A loop glycine, its backbone open to hydrogen bonding and a leucine beside it, is the most distinctive residue of this site on a bacterial nucleotidase. The binder is a nanobody (VHH), and each variant makes one edit to the template, meaning the best design so far. The structures and binding effects described here may be plausible, but all are computed and none is measured.

Target sequence: MRLGIDIGKVIINGPAHPEGGDTAFFTGDTARMLRTPAMPGSFEAIARLVALFDGRVWLVSKCGERVRRRTVEWLGHHDFAGRTGIPPDRVRFCRRRPDKAIHCAELGLTHFVDDTLEVHEALRGLVPHLYLFGPQAAVPAWTRHTPVWTDVEEAVTATFAGTPAGRDR

Starting nanobody: EVQLVESGGGLVQPGGSLTLSCAASGFTFSTYAMAWYRQAPGKKRELVAAISNIGRPAYMDSVKGRFTISRDNAKNSVYLQMNSLRAEDTAVYYCARLGNSNDPDPSWGQGTLVTVSS

Backbone model:
Amino acid sequence: MRLGIDIGKVIINGPAHPEGGDTAFFTGDTARMLRTPAMPGSFEAIARLVALFDGRVWLVSKCGERVRRRTVEWLGHHDFAGRTGIPPDRVRFCRRRPDKAIHCAELGLTHFVDDTLEVHEALRGLVPHLYLFGPQAAVPAWTRHTPVWTDVEEAVTATFAGTPAGRDR
Amino acid sequence: EVQLVESGGGLVQPGGSLTLSCAASGFTFSTYAMAWYRQAPGKKRELVAAISNIGRPAYMDSVKGRFTISRDNAKNSVYLQMNSLRAEDTAVYYCARLGNSNDPDPSWGQGTLVTVSS
């Protein structure tokens, strides 16, 4: 079992920034960017999931080079690696959302958490367990809606050995 | 028993083209994602391209724009069209059935050799 996790709007909560939402993360100065809050409960949930997956957890993010540098800096500032157990060499970046599919295939990911339907469409039939994170206008039947991190933990944990009947739904 | 049989390898000039085929049997082909891997001498096996069970392709950057993965569920087959071949594409190419929730481990073919040499 191998888990992939998106960063934007899954771990880094740009919209919740008190000093201008996403603008503060993408275009603000470094100090303002670093004050961008984490998604509620994310670090704690991810730390528990790292234990569940025996350390087999990766981050997979779509962004340009400037945002990549900011993301790396934000993760370092908040001690993401120390608090969750995911080392910096397990973070993958790509330029377009559909490009996440090759990273998922290369890493053999069985589970993936992402807030965007476009990514879920690119991963459909490639990654067995897809979790559509956060608020959504519509949820296709082939992915599972997990609005918050406690929903993610519950849904992911249910796919492990010891589930009743040993058969998925 | 799962069987994956690759064919279509051979010797080709730089800039040339080659089509690899993989015939699959022993499982419900249409429910699995498929992939091509390659292993150059002295190197680790690396992913080249993958295709989902609904036909969505994905490529490593080193082959994007030059290689095309496709599948034919009626023939239980997956293909790799390789164009603009380079010396660094020289490798044994392996067909793979990617894991899913019922069968988490991948299955591998025996491989087919592709040599790109002038």
């Amino acid at each position: 079992m191998r888990l992939g996790i998106d960063i934007g709007k899954v771990i880094i909560n740009g919209p919740a920034h008190p000093e201008g939402g996403d603008t503060a993360f993408f275009t603000g100065d470094t100090a303002r960017m670093l004050r961008t809050p984490a998604m509620p409960g994310s670090f704690e949930a991810i730390a528990r999931l790292v234990a569940l997956f025996d350390g087999r957890v990766w981050l997979v993010s779509k962004c340009g080079e400037r945002v990549r540098r900011r993301t790396v800096e934000w993760l370092g500032h908040h001690d993401f690696a120390g608090r969750t157990g995911i080392p910096p060499d397990r973070v993958r970046f790509c330029r377009r959302r559909p490009d996440k599919a090759i990273h998922c295939a290369e890493l053999g990911l069985t589970h993936f958490v992402d807030d965007t339907l476009e990514v879920h469409e690119a991963l459909r039939g490639l990654v067995p367990h897809l979790y559509l994170f956060g608020p959504q206008a519509a949820v296709p039947a082939w992915t599972r809606h997990t609005p918050v991190w406690t929903d993610v933990e519950e849904a992911v944990t249910a796919t492990f050995a010891g589930t009743p009947a040993g058969r998925d739904r | 028993e799962v069987q994956l049989v690759e064919s279509g390898g051979g010797l080709v000039q730089p800039g040339g083209s080659l089509t690899l085929s993989c015939a699959a049997s022993g499982f419900t082909f249409s429910t699995y994602a498929m992939a091509w891997y390659r292993q150059a001498p002295g190197k680790k096996r690396e992913l080249v391209a993958a295709i989902s069970n609904i036909g969505r392709p994905a490529y490593m950057d080193s082959v994007k724009g030059r290689f095309t993965i496709s599948r034919d569920n009626a023939k239980n087959s997956v293909y790799l069209q390789m164009n603009s071949l380079r010396a660094e594409d020289t490798a044994v190419y392996y067909c793979a059935r990617l894991g899913n929730s019922n069968d988490p481990d991948p299955s591998w073919g025996q491989g087919t050799l592709v040599t790109v040499s002038s």

Numbering runs sequentially along each chain, with no antibody scheme. At the start, the nanobody's CDR2 lies against that glycine, target G125, and its neighbours, while A33 of CDR1 touches target L126. Framework residues L47 and M60 rest on the target helix carrying I102 and E106, and S101 of CDR3 reaches target H129.

## Threonine at 53

Introducing N to T at position 53 is predicted to raise binding to the target greatly. Both residues sit against target G125 and make a backbone-to-backbone hydrogen bond with it, while binder M60 loses its contact with target E106 in the variant. These contacts do not explain the gain, though the branched threonine may steady CDR2 in a suitable shape. This variant becomes the template.

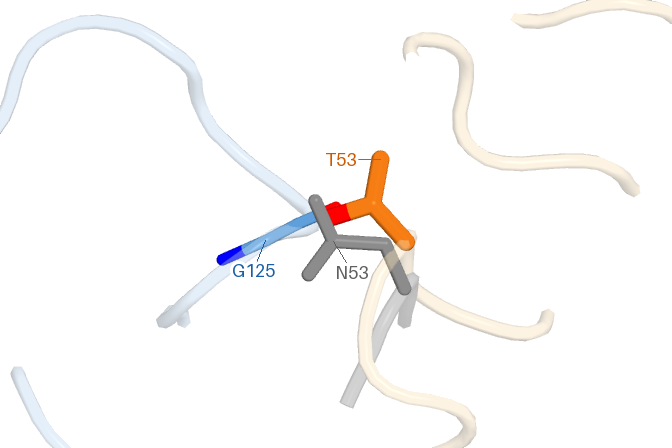
N to T at position 53 beside target G125, with the old side chain in gray, the new one in orange and the target in blue. The close-ups each come from a single predicted structure, whose polar contacts are dashed; the text follows the consensus of the predictions, so the two can differ.

## Proline at 99

Of the two, the template and the variant with G to P at position 99, the better predicted binder is the template. The CDR3 glycine only grazes target P128, whereas proline rests against target G108, and binder R56 gains contact with target E121. Proline restricts the backbone, which may cost this loop more than the added contacts return. G99 stays.

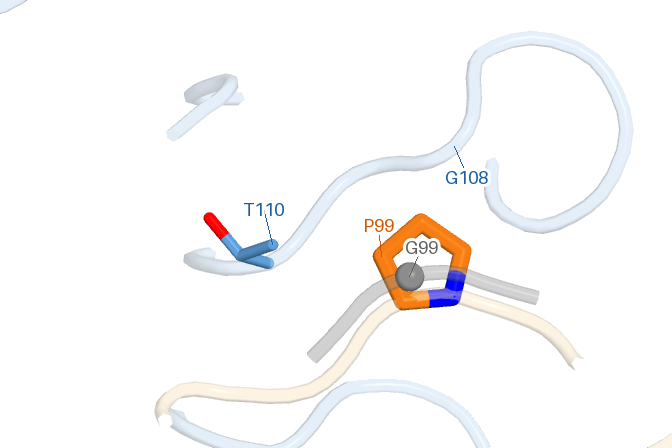
G to P at position 99, with target G108 and T110.

## Proline at 101

In a word, the predicted effect of S to P at position 101 is neutral. The template's serine touches target H129 and hydrogen-bonds to it. Proline gives up the bond but lies against both P128 and H129 of the target, so broader packing may offset the loss. The template keeps its serine.

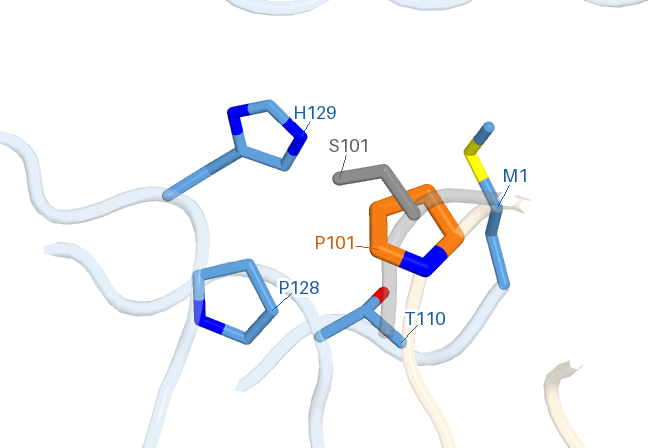
S to P at position 101, with target M1, T110, P128 and H129.

## Arginine at 106

Introducing P to R at position 106 is expected to strengthen binding. This CDR3 proline has no consistent contact with the target, and arginine just brushes target E106. Elsewhere, binder R56 gains packing against target E121, and binder S101 loses its packing against target H129. Attraction between the new positive charge and the glutamate is a plausible reason, although the contact is light. The edit is carried forward.

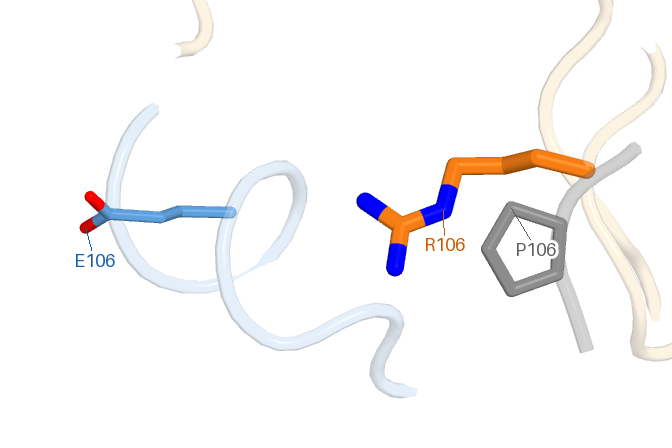
P to R at position 106, with target E106.

## Arginine at 101

Between the template and the variant with S to R at position 101, the better modelled binder is the variant. Serine offers only a hydrogen bond to target H129. Arginine also bonds to that histidine, lies along target P128 and H129, and adds a hydrogen bond to the P128 backbone. Its long chain, tipped with hydrogen-bond donors, seems to supply packing and polar contact together. R101 joins the template.

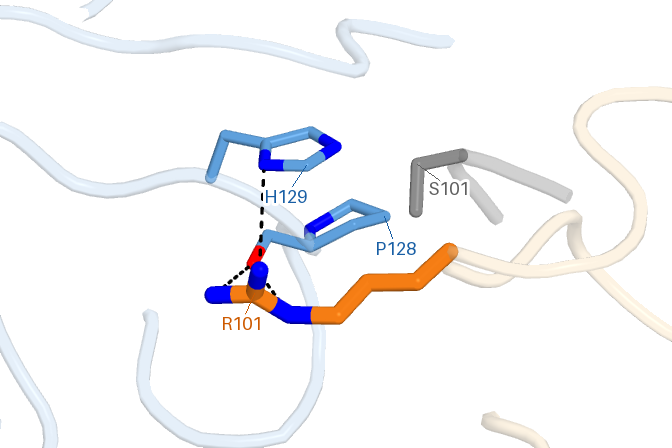
S to R at position 101 near target P128 and H129, with the old binder laid onto the new pose.

## Isoleucine at 98

The one-word prediction for L to I at position 98 is neutral. Either side chain at this CDR3 position makes only glancing contact with target L126. The two are equal in size and similarly hydrophobic, so moving the branch point probably changes little that the target encounters. L98 is retained.

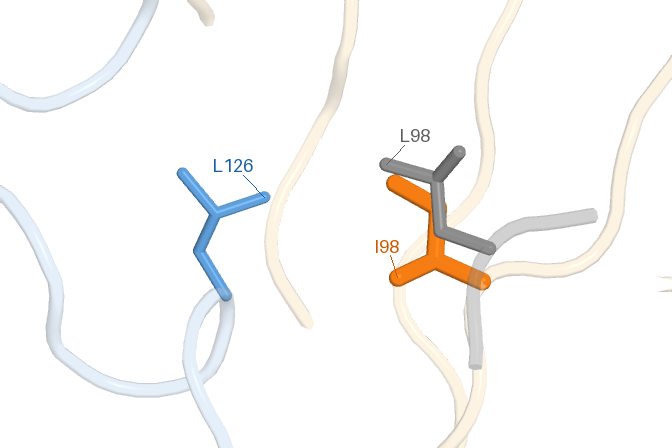
L to I at position 98, with target L126.

## Proline in place of R101

Introducing R to P at position 101 is predicted to lower binding sharply. Proline touches target M1, P128 and H129, but it has no donor to replace arginine's hydrogen bonds to the P128 backbone and to H129. Their loss is the likely cause. Proline is level with serine in the earlier comparison, but here it displaces a residue that does more. The template is unchanged.

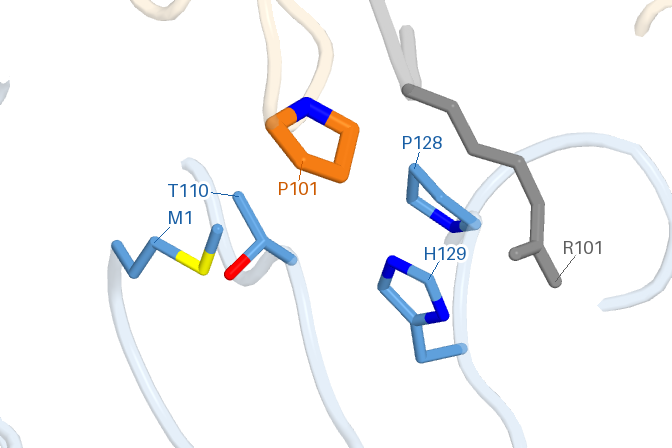
R to P at position 101 near target M1, T110, P128 and H129, with the old binder laid onto the new pose.

## Methionine at 101

Of the template and the variant with R to M at position 101, the template is by far the better predicted binder. Methionine is long and flexible like arginine, and it still lies against target P128 and H129, but the hydrogen bonds to both are gone. This suggests that reach and packing cannot stand in for the polar tip. R101 stays.

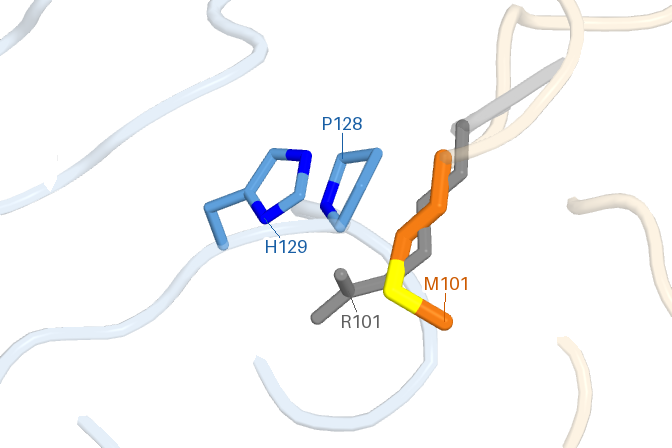
R to M at position 101, with target P128 and H129.

## Tryptophan at 98

Summed up briefly, the prediction for L to W at position 98 is much worse. Leucine only skims target L126, yet with tryptophan the nanobody cannot be placed reliably on the target, so there are no new contacts to interpret. The large ring may crowd the interface or disturb CDR3, where the smaller leucine and isoleucine both fit. The edit is dropped.

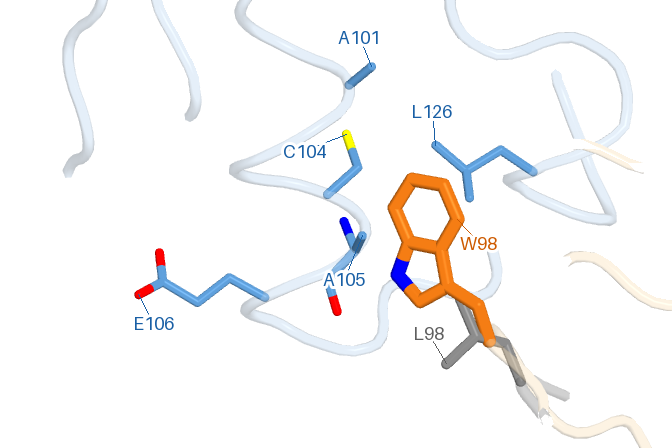
L to W at position 98, laid onto the template's pose, with target A101, C104, A105, E106 and L126.

## Asparagine at 101

Introducing R to N at position 101 is expected to weaken binding greatly. Asparagine still touches and hydrogen-bonds to target H129, but it loses both the packing and the backbone bond at target P128. Binder R56 picks up contact with target E121. A polar group on a short side chain apparently cannot span P128 and H129 as arginine does. The template keeps R101.

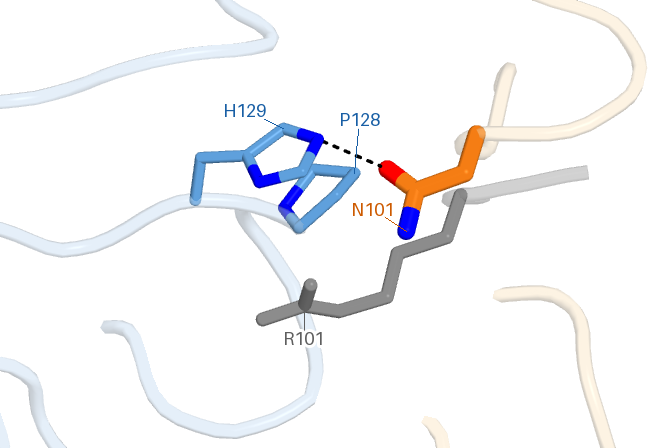
R to N at position 101, with target P128 and H129.

## Glutamate at 33

Between the template and the variant with A to E at position 33, predicted binding strongly favors the template. The small CDR1 alanine nestles against target L126, while the glutamate variant has no dependable bound arrangement. A longer, charged side chain beside a leucine probably brings both crowding and the cost of shedding water without a polar partner. A33 is retained.

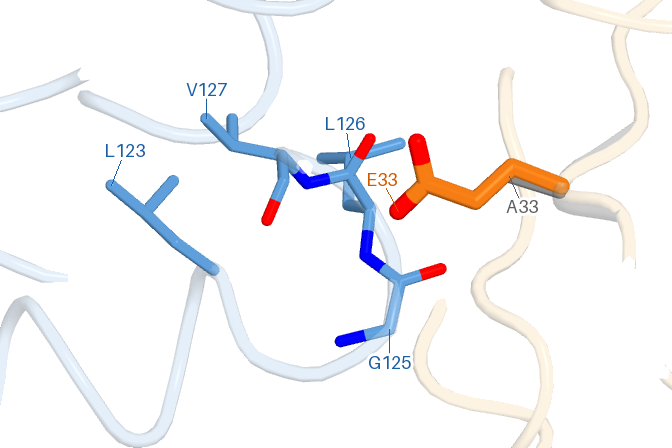
A to E at position 33, laid onto the template's pose, with target L123, G125, L126 and V127.

## Tyrosine at 101

In short, R to Y at position 101 is computed to be far worse for binding. Tyrosine keeps only the packing against target H129, with neither arginine's hydrogen bonds nor its contact with target P128. The rigid ring presumably cannot put its hydroxyl where arginine puts its donors. The edit is not kept.

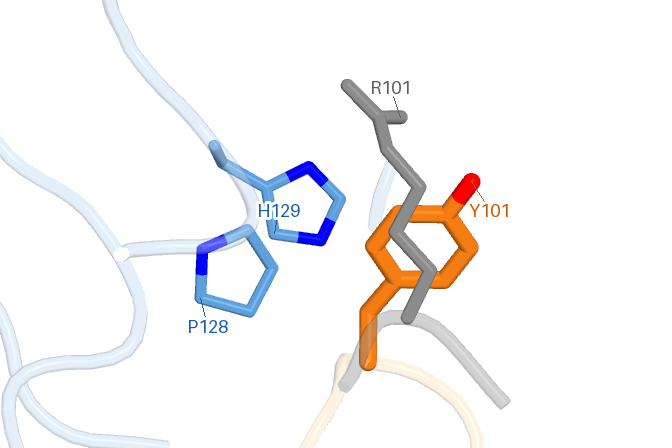
R to Y at position 101, with target P128 and H129.

## Leucine at 52

Introducing S to L at position 52 is predicted to cut binding severely. This CDR2 serine hydrogen-bonds to the backbone of target R124 and sits close against target G125 and L126. With leucine, the position of the nanobody becomes uncertain. Exchanging a small hydroxyl for a branched hydrocarbon likely spoils the close fit to the target's polar backbone. S52 stays.

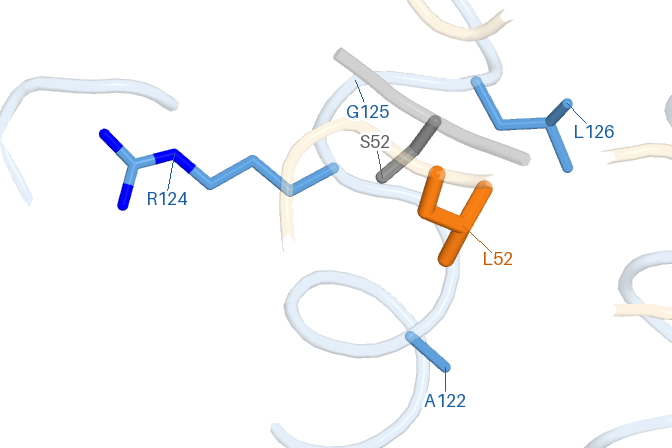
S to L at position 52, with target A122, R124, G125 and L126.

## Proline at 99 with R101 and R106

Of the two, the current template and its variant with G to P at position 99, the better predicted binder is the variant. Glycine's faint contact with target P128 gives way to proline resting on target T110. Binder R106 now hydrogen-bonds to the backbone of target E106 and touches target G108. Against that, binder A58 and M60 lose contact with target I102, and binder D61 approaches the like-charged target D99.

The same edit is unfavorable in the earlier template, where proline meets target G108 instead. A stiffer CDR3 may pay off only with R101 or R106 in place, though no variant separates their roles. P99 enters the template.

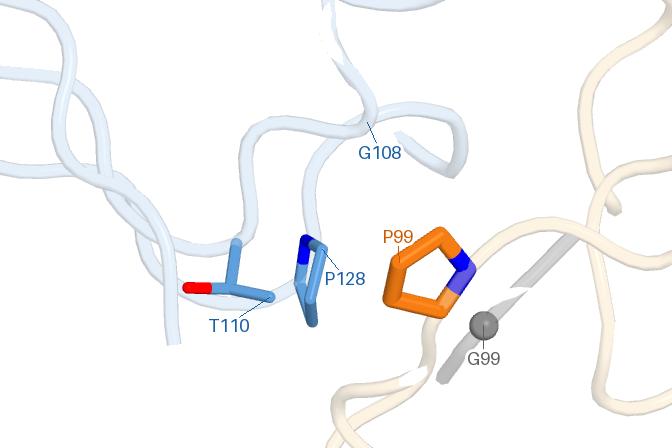
G to P at position 99, with target G108, T110 and P128.

## Lysine at 56

In a word, R to K at position 56 is predicted to be neutral. In this template the CDR2 arginine hardly reaches target E121 and A122, whereas lysine makes a hydrogen bond to the E121 backbone. The positive charge is preserved, and a bond from so flexible a side chain may be worth little. The template keeps R56.

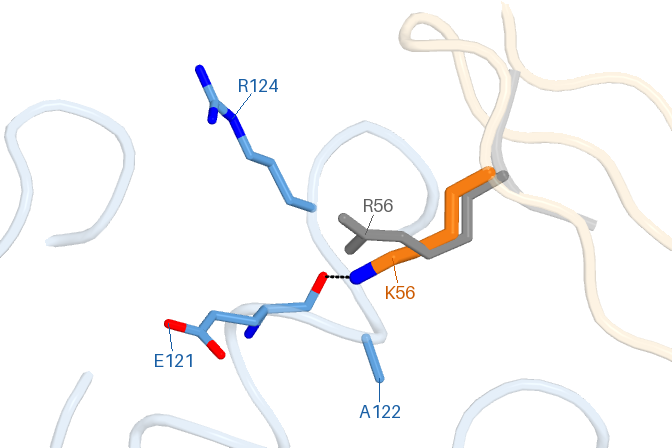
R to K at position 56, with target E121, A122 and R124.

## Histidine at 100

Introducing N to H at position 100 is expected to leave binding about where it is. Both side chains merely brush target P128, although neighbouring binder P99 gains a contact with target G108. This CDR3 position seems too loosely engaged for the exchange to matter. N100 stays.

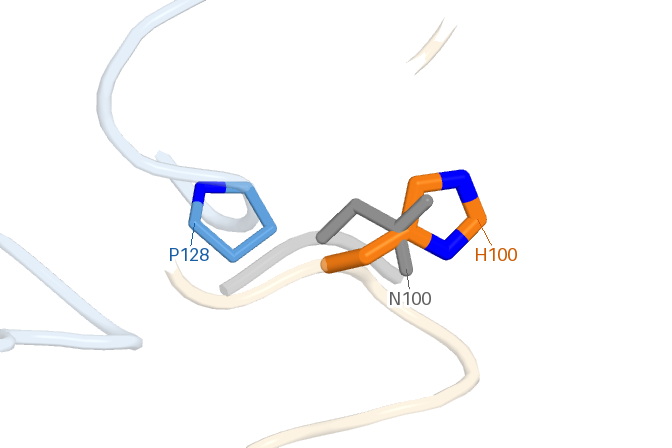
N to H at position 100, with target P128.

## Isoleucine at 106

Between the template and the variant with R to I at position 106, the better modelled binder is the template. Arginine bonds to the backbone of target E106 and touches target G108, while isoleucine makes no lasting contact. The variant removes the like-charge pairings of binder R106 with target R2 and binder D61 with target D99, and binder M60 regains target I102. Arginine's contacts appear to outweigh those benefits, and R106 is retained.

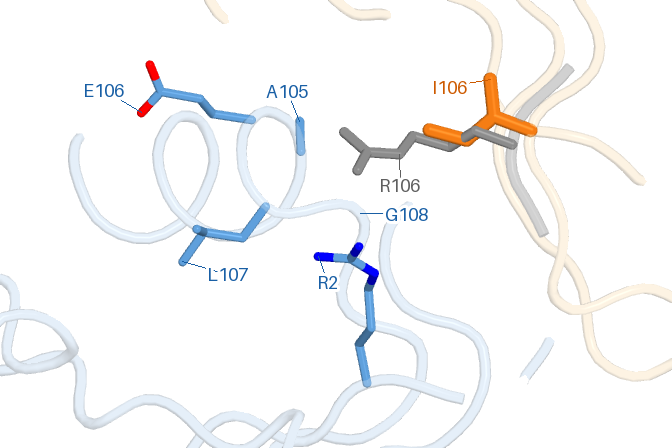
R to I at position 106, with target R2, A105, E106, L107 and G108.

## Tyrosine at 52

The one-word prediction for S to Y at position 52 is worse. Serine here touches target G125 and L126. Tyrosine spreads along the target from A122 to L126 and hydrogen-bonds to the A122 backbone, while binder I54 loses its contact with target R124. The ring may push CDR2 out of its close fit, with the new contacts softening the loss compared with leucine. S52 stays.

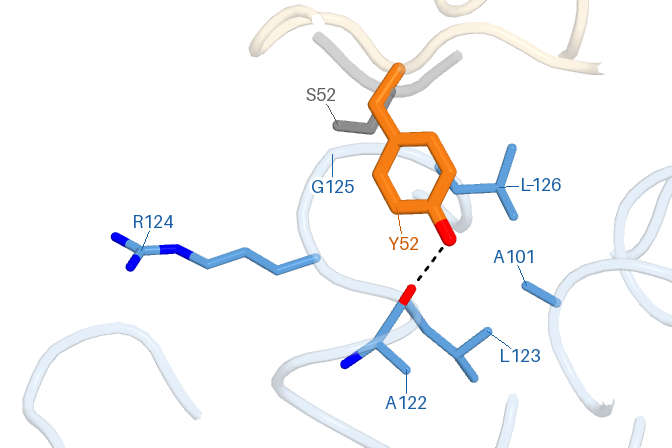
S to Y at position 52, with target A101 and A122 through L126.

## The best design

The best design overall carries N to T at position 53, G to P at position 99, S to R at position 101 and P to R at position 106. It is predicted to bind far better than the starting nanobody, and its interface is modelled with confidence.

Final nanobody: EVQLVESGGGLVQPGGSLTLSCAASGFTFSTYAMAWYRQAPGKKRELVAAISTIGRPAYMDSVKGRFTISRDNAKNSVYLQMNSLRAEDTAVYYCARLPNRNDPDRSWGQGTLVTVSS

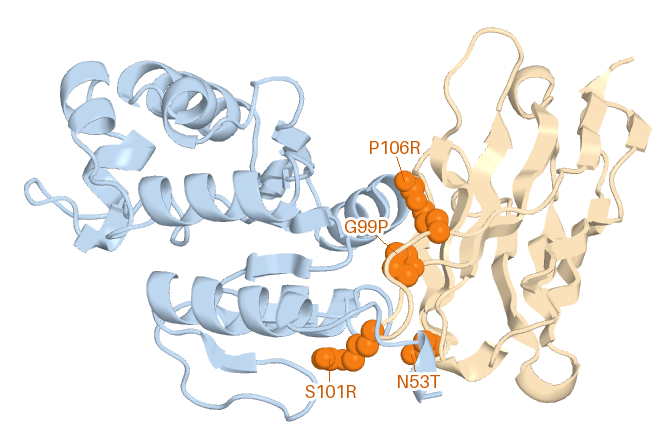
The whole final complex, with the target in pale blue, the binder in pale orange and the side chains that differ from the start as orange spheres.

## What this target wants

At the target loop from R124 to L126, the predictions favor a close fit from compact binder residues: alanine at 33, serine at 52 and threonine at 53, whose backbone bonds to target G125. Binder I54 covers target R124. Framework Y37 and L47 hold the target helix around A105 and E106, although no variant tests these last three binder positions.

In CDR3, the predictions favor long side chains that donate hydrogen bonds to the target's backbone. Arginine at 101 spans target P128 and H129 and outranks every alternative tried, while arginine at 106 reaches target E106 and G108. Proline at 99 is favored with both arginines present and disfavored with neither. A medium aliphatic residue suits binder position 98, and positions 56 and 100 tolerate lysine and histidine respectively.

The predictions argue against bulky residues at binder position 52, tryptophan at 98, glutamate at 33, and replacements at 101 or 106 that give up the hydrogen bonds to the target's backbone.